The binder covers a patch of β-strands on a YugN-like family protein from Thermobacillus, along with the neighbouring loops and parts of the helices. It is an antibody Fv with a heavy chain (HC) and a light chain (LC). Every structure and binding effect here is computed, not measured.

Target: MIIEQSGLNGMTSDLAHLDESAEKLGFVRWQWEYNRATYDLKLEDRSNGDEYFLRISTRAVEGKLESPDAILSIESVYIGKATFPHGLDYESPIPEPILNTAKQRLNELKTLLS

Starting design: VH: QVQLVQSGAEVKKTGSSVKVSCKASGYNFTANAMHWVRQAPGQALEWMGHFVPSSDEPKYNDKFKGRVTLTVDRSMSTAYMELSSLRSEDTAMYYCKTIRNLLSYWGQGTMVTVSS VL: DIVMTQSPDSLAVSLGERATINCKSSQSLSYDDDDIYYVTWYQQKPGQPPKLLIYWHSNRASGVPDRFSGSGSGTDFTLTISSLQAEDVAVYYCQNSYDSPYTFGQGTKVEIK

The two are predicted to dock like this:
């Protein structure tokens, strides 16, 4: 599920500030290229143990992600249900409590980057 | 409504120093690096360096051989560029700039004139 | 340091005609992602600070007219003004956004013929 109305798309931050802000909200960054990173937040449905990941995709506008001064732009925000062994299902419905928590975290991040 | 307002024009003698301020408003000052760019009259733009407020770290263009010092005052949302050992070649317009939401915002510029 | 070399240094174009500005980098300005090159274009009118036109070599900044386009790959990049308007008289700069120092080209002055 793509969260198109997050208010985050196109926002920019230097890497140091984005890492600090995202970490405060429980996101974990991972990086597989010098110019792209994702920030993942795990959300658990306590009623059945299902796991969901809120994922924020970013790309450098300036510089390299090995430096804290790289400038990142947020490209997209999406949420998916974790599948065995290591996949994400973007088509399954997201429980309302999970979606509400995700939107709350996104609003908090938007405030820190505003 | 992002706004960068720089300090006024300066006239300096060779060998002295100048400190230019850049007051930011309308955004989270700590979220974005502040860049400094200069332009001698009739010449190209020249990147001097930037300061990353979140990590409290500057990065400099080595061309200036340690004559540039970049600092910030987070409580005042203000960036500073100090250039020491001034030469006549340092006569230029000095700009602060930041990038926010895929747009570039520039201060109005500070003219620094260096004469003997 | 990455060197950005623009051509021509100046260009005279009739109103409504195409203006083409070239920028060459001393090295590739992309990562292993073939779709994005880290070249930025600015417009500067007399007595004003520069204005962002293009980022990621081909993406127009918000509020930039459609007549402005960026293209290129490898080390060769182009800014095109498809139909020159009177308000487009300015100096245009390319900039390396790949790695510090974030160097500029020497500029290209565009005038009405």
């Amino acid at each position: 599920m793509i969260i198109e109305q997050s208010g985050l798309n196109g926002m920019t931050s230097d890497l140091a500030h984005l890492d600090e802000s995202a970490e405060k909200l429980g996101f974990v960054r991972w990086q597989w290229e010098y110019n792209r990173a994702t920030y993942d937040l795990k959300l658990e449905d306590r009623s059945n143990g299902d796991e969901y990941f809120l994922r924020i995709s970013t790309r450098a506008v300036e510089g390299k992600l090995e430096s804290p001064d790289a400038i990142l732009s947020i490209e997209s925000v999406y949420i998916g249900k974790a599948t065995f062994p290591h996949g994400l299902d973007y088509e399954s419905p997201i429980p309302e409590p999970i979606l509400n928590t995700a939107k709350q975290r996104l609003n908090e991040l938007k405030t820190l980057l505003s | 409504q992002v706004q960068l307002v720089q300090s006024g024009a300066e006239v300096k003698k060779t060998g002295s120093s100048v400190k230019v301020s850049c007051k930011a408003s309308g955004y989270n000052f700590t979220a974005n690096a502040m860049h400094w760019v200069r332009q001698a009259p009739g010449q190209a733009l020249e990147w001097m360096g930037h300061f990353v407020p979140s990590s409290d770290e500057p990065k400099y263009n080595d061309k200036f051989k340690g004559r540039v010092t970049l600092t910030v005052d987070r409580s005042m949302s203000t960036a500073y560029m100090e250039l020491s050992s001034l030469r006549s070649e340092d006569t230029a317009m000095y700009y602060c700039k930041t990038i926010r939401n895929l747009l570039s915002y520039w201060g109005q510029g500070t003219m620094v004139t260096v004469s003997s | 340091d990455i060197v950005m070399t623009q051509s021509p240094d100046s260009l005279a174009v009739s109103l409504g005609e195409r203006a083409t500005i070239n920028c060459k980098s001393s090295q590739s300005l992309s990562y292993d992602d073939d779709d994005i090159y880290y070249v930025t274009w600015y417009q500067q009118k007399p007595g004003q600070p520069p204005k962002l036109l293009i980022y990621w070599h081909s993406n127009r900044a918000s509020g930039v007219p459609d007549r402005f386009s960026g293209s290129g790959s490898g080390t060769d990049f182009t800014l095109t003004i498809s139909s020159l308007q009177a308000e487009d008289v300015a100096v245009y700069y390319c900039q390396n956004s790949y790695d510090s120092p974030y160097t500029f080209g020497q500029g290209t002055k565009v005038e009405i013929k």

Numbering is sequential along each chain, and residues without an HC or LC label belong to the target. Each variant is built on the current lead and compared with it.

## Variant 1

We begin with HC Y27->R + LC Y38->R + LC S97->D. HC Y27 grazes S114, LC Y38 lies against A60 and V61 and hydrogen-bonds to N35 and A60, and LC S97 pairs backbones with G63. When introduced into this binder, the edits are predicted to impair binding severely. No reliable pose emerges, so we can only guess that new charges near R59 and E62 are unwelcome.

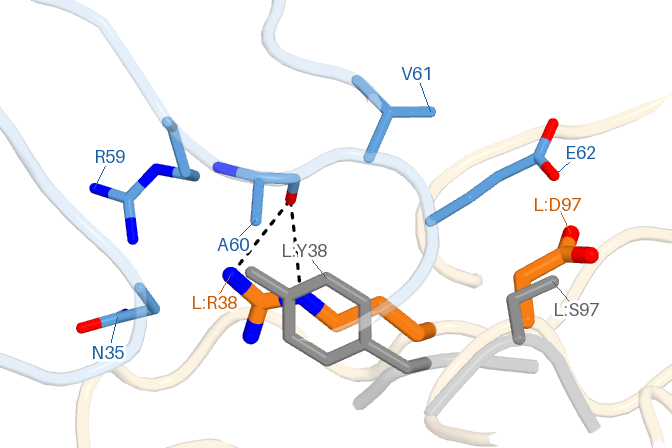
LC Y38->R and LC S97->D near N35 and R59 to E62, with old side chains gray, new ones orange and target residues blue. Here and below, any dashes link polar atoms that lie close in one sampled model; the text goes by what most predictions agree on, which may be fewer bonds.

## Variant 2

Next comes HC N32->H + HC A33->P + LC Y31->D. Both HC residues, in CDR-H1, skim D14, while LC Y31 contacts Y34, N35, G63 and K64. Relative to the starting design, the edits make the predicted interaction stronger, and all are kept. HC H32 now rests against T12 and HC P33 against D14 and I71, while LC D31 makes little contact. A closer CDR-H1 fit may outweigh the lost tyrosine.

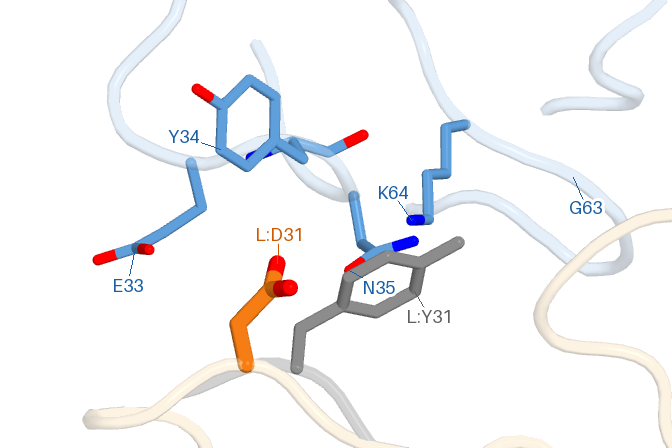
LC Y31->D beside E33, Y34, N35, G63 and K64.

## Variant 3

Consider LC Y38->S + LC W56->K + LC S97->H. LC Y38 touches N35 and R59, LC W56 covers R59 to V61 and S73, and LC S97 bonds to the G63 backbone. This variant shows greatly reduced predicted binding. LC H97 keeps that bond and LC K56 gains a salt bridge to E75, but LC S38 hardly reaches the target. One ion pair probably cannot replace so much covered surface.

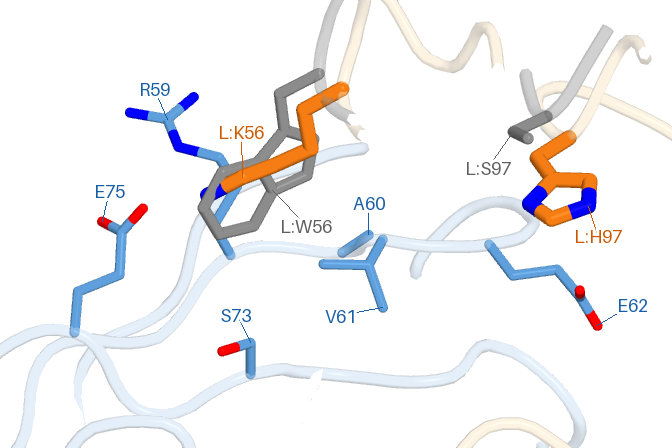
LC W56->K and LC S97->H with R59 to E62, S73 and E75.

## Variant 4

In HC T30->E + LC Y102->Q, the threonine brushes D14 and the CDR-L3 tyrosine lies over E62 and G63. In this binder, the pair sharply reduces computed binding. LC Q102 retains only E62, and HC E30 sits near D14 and H17. Either the missing ring or the neighbouring acids could be responsible.

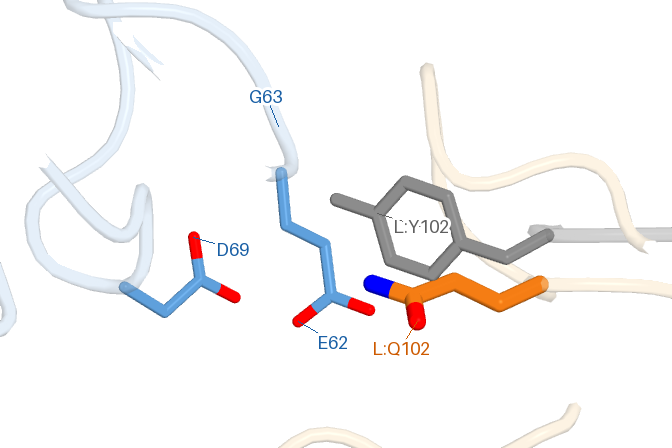
LC Y102->Q with E62, G63 and D69.

## Variant 5

Now take HC V52->W + LC D31->P + LC S97->G. HC V52 sits against D14 and D69, LC D31 skims Y34 and N35, and LC S97 pairs with G63. As a result of these edits, predicted affinity falls steeply. The complex cannot be modelled with confidence. Tryptophan may be too large here, and proline and glycine may each disturb a loop.

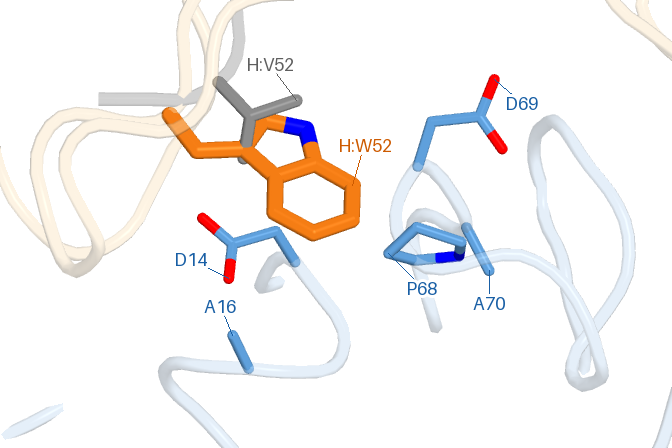
HC V52->W among D14, A16, P68, D69 and A70.

## Variant 6

The edits are HC H35->R + HC I99->V + HC L102->S. HC H35 hydrogen-bonds to E62, while in CDR-H3, HC I99 meets I71 and HC L102 meets G10, T12, V61 and S73. Once introduced, they are predicted to impair binding badly. HC R35 forms a salt bridge with E62, but the smaller CDR-H3 residues offer only backbone hydrogen bonds. Lost nonpolar packing is a likely cost.

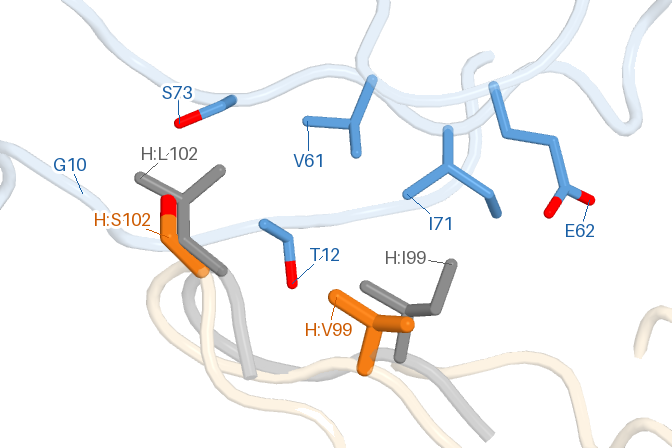
HC L102->S and HC I99->V facing G10, T12, V61, E62, I71 and S73.

## Variant 7

LC D34->E + LC Y102->N alters a salt-bridge partner of R59 and the ring over E62 and G63. Relative to the current lead, the modelled interaction is much weaker. There is no dependable pose to inspect. Since the first edit preserves charge, suspicion falls on losing LC Y102, as in variant 4.

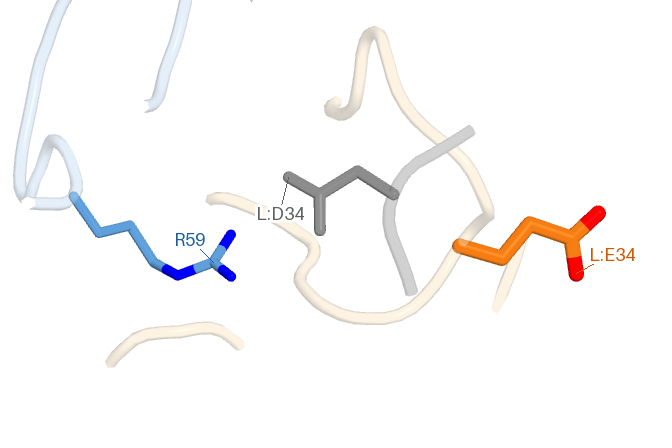
LC D34->E near R59, with the variant laid onto the earlier design's pose.

## Variant 8

In HC R100->V + LC S30->N, the arginine grazes T12 and the serine has no lasting contact. The variant shows improved predicted binding and becomes the current lead. HC V100 and LC N30 only brush T12 and N35, respectively, but HC K97 gains a salt bridge to E62, which HC I99 now also touches. The benefit may be indirect, through loop positioning.

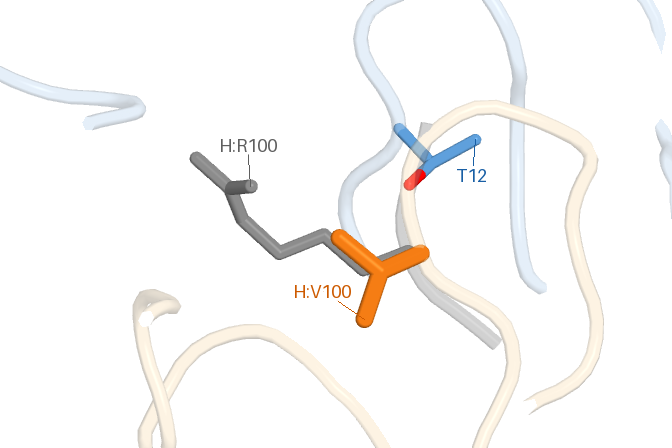
HC R100->V beside T12.

## Variant 9

Next is HC L102->F + LC Y98->N. The leucine contacts V61 and S73, and the tyrosine lies along K64 and hydrogen-bonds to it. In this binder, the pair is expected to reduce binding. HC F102 keeps its partners and adds G10, but LC N98 scarcely reaches K64, and HC I99 loses V61. Crowding in CDR-H3 and the lost tyrosine are both plausible causes.

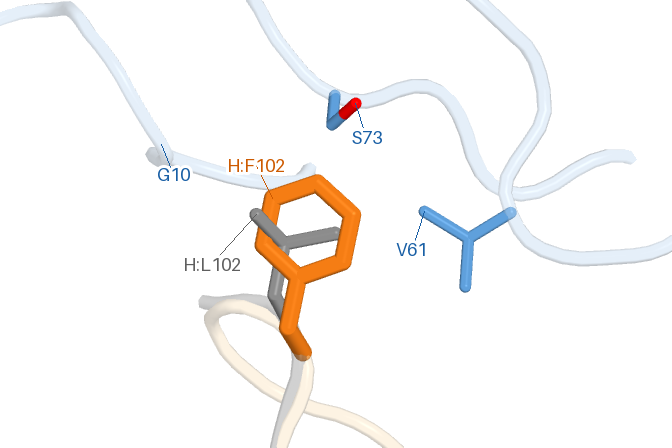
HC L102->F against G10, V61 and S73.

## Variant 10

With HC I99->Y + LC D99->K, we replace an isoleucine touching V61, E62 and I71, and an aspartate salt-bridged to K64. As a result, predicted affinity drops a long way. HC Y99 misses V61, the bridge from HC K97 to E62 disappears, and LC K99 makes no stable contact. The ring may fit poorly, and K64 may repel the lysine.

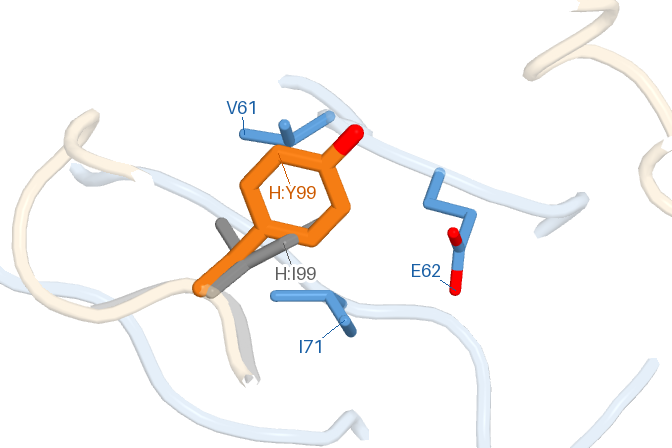
HC I99->Y with V61, E62 and I71.

## Variant 11

HC S54->L + LC N30->S replaces a serine hydrogen-bonded to D14 and reverts the asparagine near N35. When introduced, the pair is predicted to impair binding. HC L54 leans on A16 and H17 instead of D14, LC S30 loses touch, and LC D32 gives up its bonds to the Y34 and N35 backbone. Together with variant 8, this hints that LC N30 helps position CDR-L1.

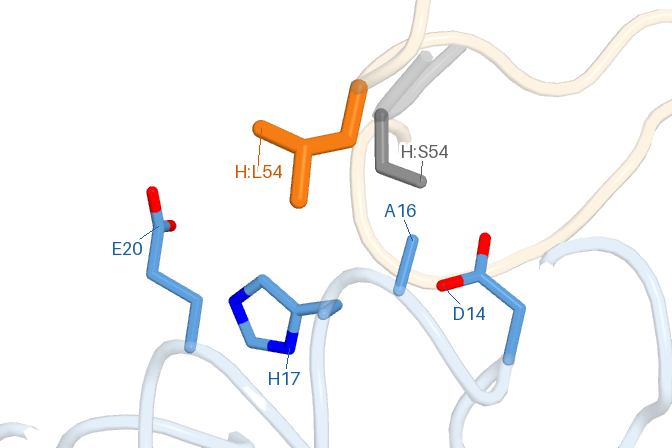
HC S54->L near D14, A16, H17 and E20.

## Variant 12

In HC T30->I + HC S55->T, the threonine skims D14 and the serine has no regular partner. Relative to the current lead, the computed interaction is stronger, so both edits carry forward. HC I30 grazes D14 and H17, and HC T55 grazes A16 and P68. Nearby, HC N28 gains contacts with L112 and L113, and HC A31 with S13, suggesting that CDR-H1 seats better.

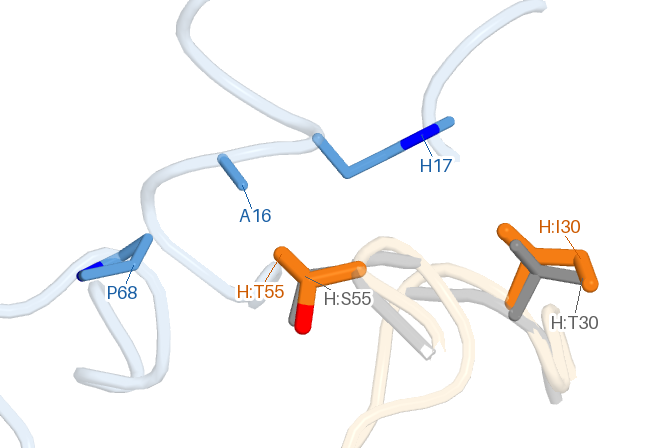
HC T30->I and HC S55->T near A16, H17 and P68.

## Variant 13

HC D56->N + HC E57->K changes CDR-H2 acids that make no sustained target contact. The variant shows essentially unchanged predicted binding and is not kept. The new residues also stay clear of the target, which probably explains why their charge matters little.

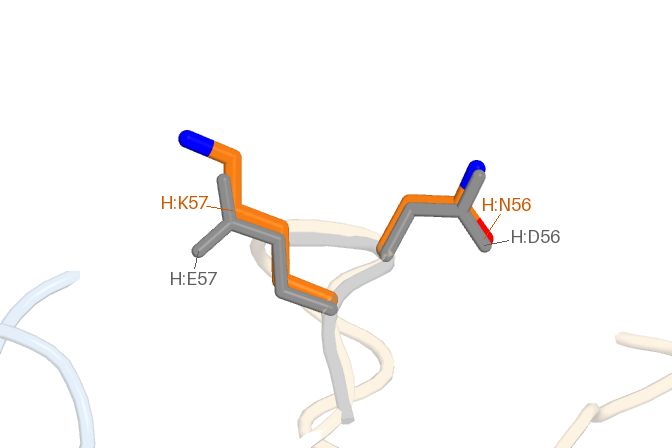
HC D56->N and HC E57->K, with no target residue close enough to draw.

## Variant 14

Consider HC V52->A + LC H57->N + LC D99->F. The valine touches D69, the histidine lacks a steady partner, and the aspartate rests against K64. In this binder, the edits boost predicted binding and are adopted. LC F99 still meets K64, and LC N57 stays out of contact. HC A52 withdraws slightly, while HC P33 and HC K59 settle against D69 and HC T55 against P68. Less bulk may let these neighbours approach, consistent with variant 5.

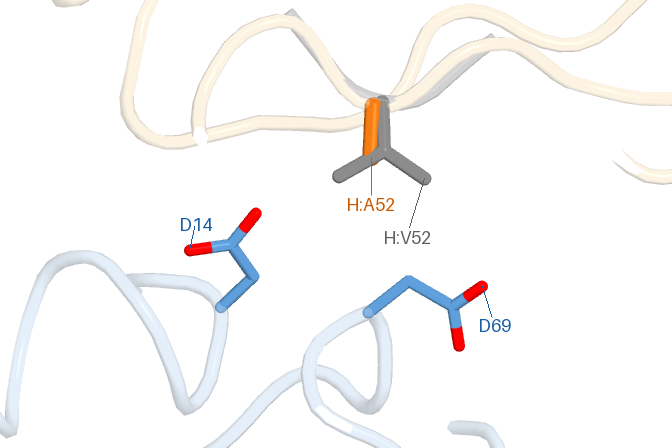
HC V52->A with D14 and D69.

## Variant 15

Now take HC H32->Q + LC D32->S. The histidine rests against T12 and hydrogen-bonds to it, while the aspartate contacts E33 and bonds to Y34 and N35. As a result of the pair, modelled affinity decreases. HC Q32 keeps the hydrogen bonds without the packing, and LC S32 holds only N35. These losses apparently outweigh any relief from removing an acid beside E33.

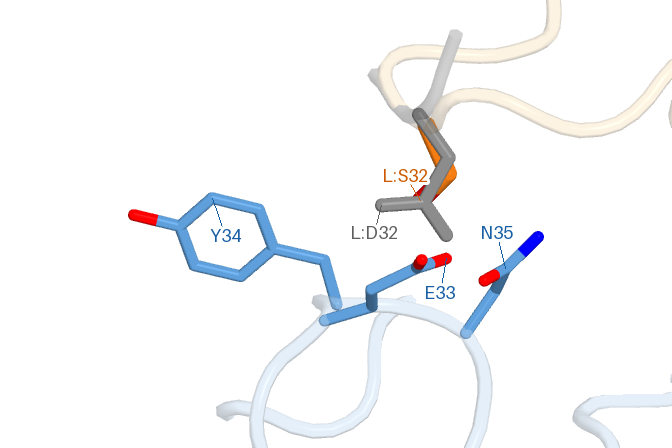
LC D32->S alongside E33, Y34 and N35.

## Variant 16

The edits are HC S54->K + HC N101->S + LC I36->Y. HC S54 hydrogen-bonds to D14, HC N101 bonds to T12 through both backbone and side chain, and LC I36 brushes R59. When introduced, they have little predicted effect on binding and are not retained. HC K54 trades D14 for A16, H17 and a salt bridge to E20, LC Y36 lies against R59, and HC S101 keeps only the bond from its backbone. Gains and losses may cancel.

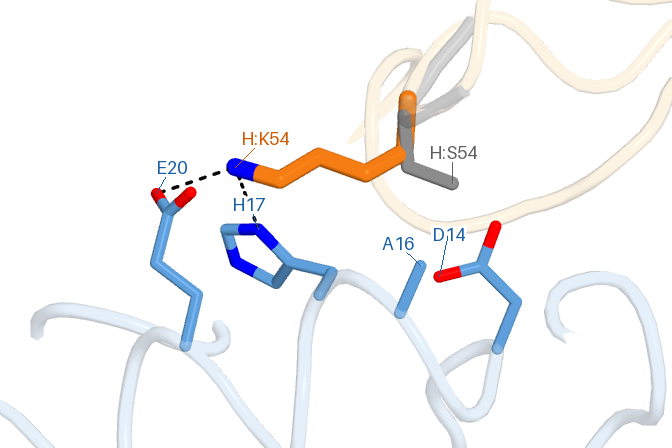
HC S54->K with D14, A16, H17 and E20.

## Variant 17

HC N101->A + LC Y38->L replaces the asparagine bonded to T12 and the tyrosine covering N35, A60 and V61. Relative to the current lead, the predicted interaction is neither clearly stronger nor weaker, and the lead stands. HC A101 preserves its backbone bond, and LC L38 covers A60, V61 and E62. Given the arginine and serine variants, LC position 38 seems to need nonpolar bulk more than a hydroxyl.

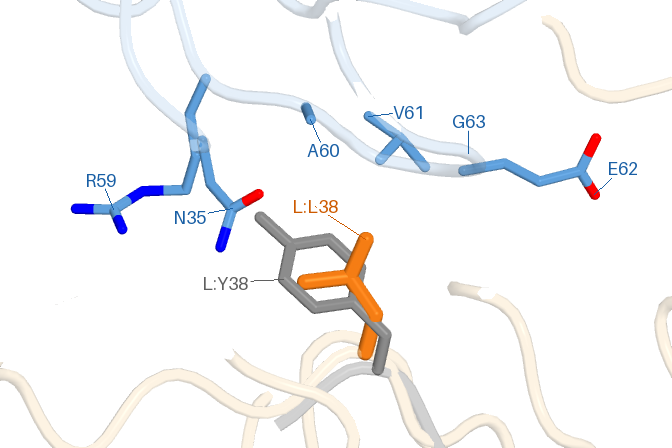
LC Y38->L beside N35 and R59 to G63.

## What the target asks of a binder

The best design is variant 14, which combines the edits of variants 2, 8, 12 and 14. It has a confidently modelled interface and is predicted to bind far better than the start.

Final design: VH: QVQLVQSGAEVKKTGSSVKVSCKASGYNFIAHPMHWVRQAPGQALEWMGHFAPSTDEPKYNDKFKGRVTLTVDRSMSTAYMELSSLRSEDTAMYYCKTIVNLLSYWGQGTMVTVSS VL: DIVMTQSPDSLAVSLGERATINCKSSQSLNDDDDDIYYVTWYQQKPGQPPKLLIYWNSNRASGVPDRFSGSGSGTDFTLTISSLQAEDVAVYYCQNSYFSPYTFGQGTKVEIK

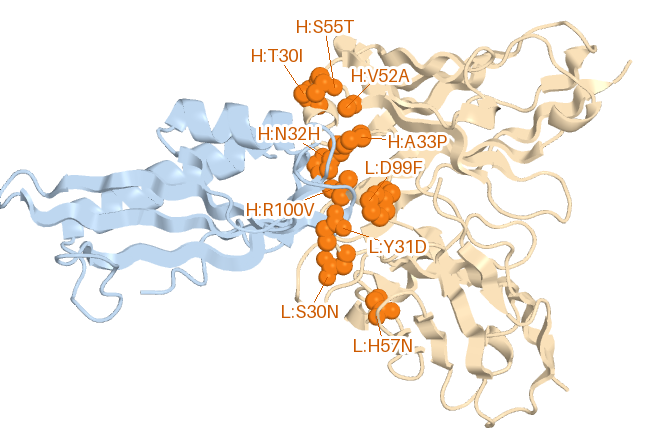
The final complex, with the target pale blue, the binder pale orange and side chains that differ from the start as orange spheres.

No edit was tested alone, so preferences at single positions are inferences. Over the strands carrying V61 and I71, the predictions favor hydrophobic cover: HC I99 and HC L102 at their present size, LC W56, and tyrosine or leucine at LC 38. They also favor LC Y102 over E62 and G63, and uncharged rings at LC 98 and 99 beside K64. LC S97 pairs backbones with G63, and every variant replacing it fares much worse in prediction.

Along T12 to D14, the predictions favor HC H32 and HC P33, while HC 101 seems to need only its backbone. A small residue at HC 52 suits the approach to D69, and HC N28 bonds to the target's C-terminal backbone. Charges pair up across the interface: HC K97 with E62, HC K59 with D69, LC D34 with R59 and LC D31 with K64. LC N30 and LC D32 hold the loop around N35.

The predictions argue against bulk at HC 52, an acid at HC 30, lysine at LC 99, and above all trading broad hydrophobic contact for an isolated salt bridge.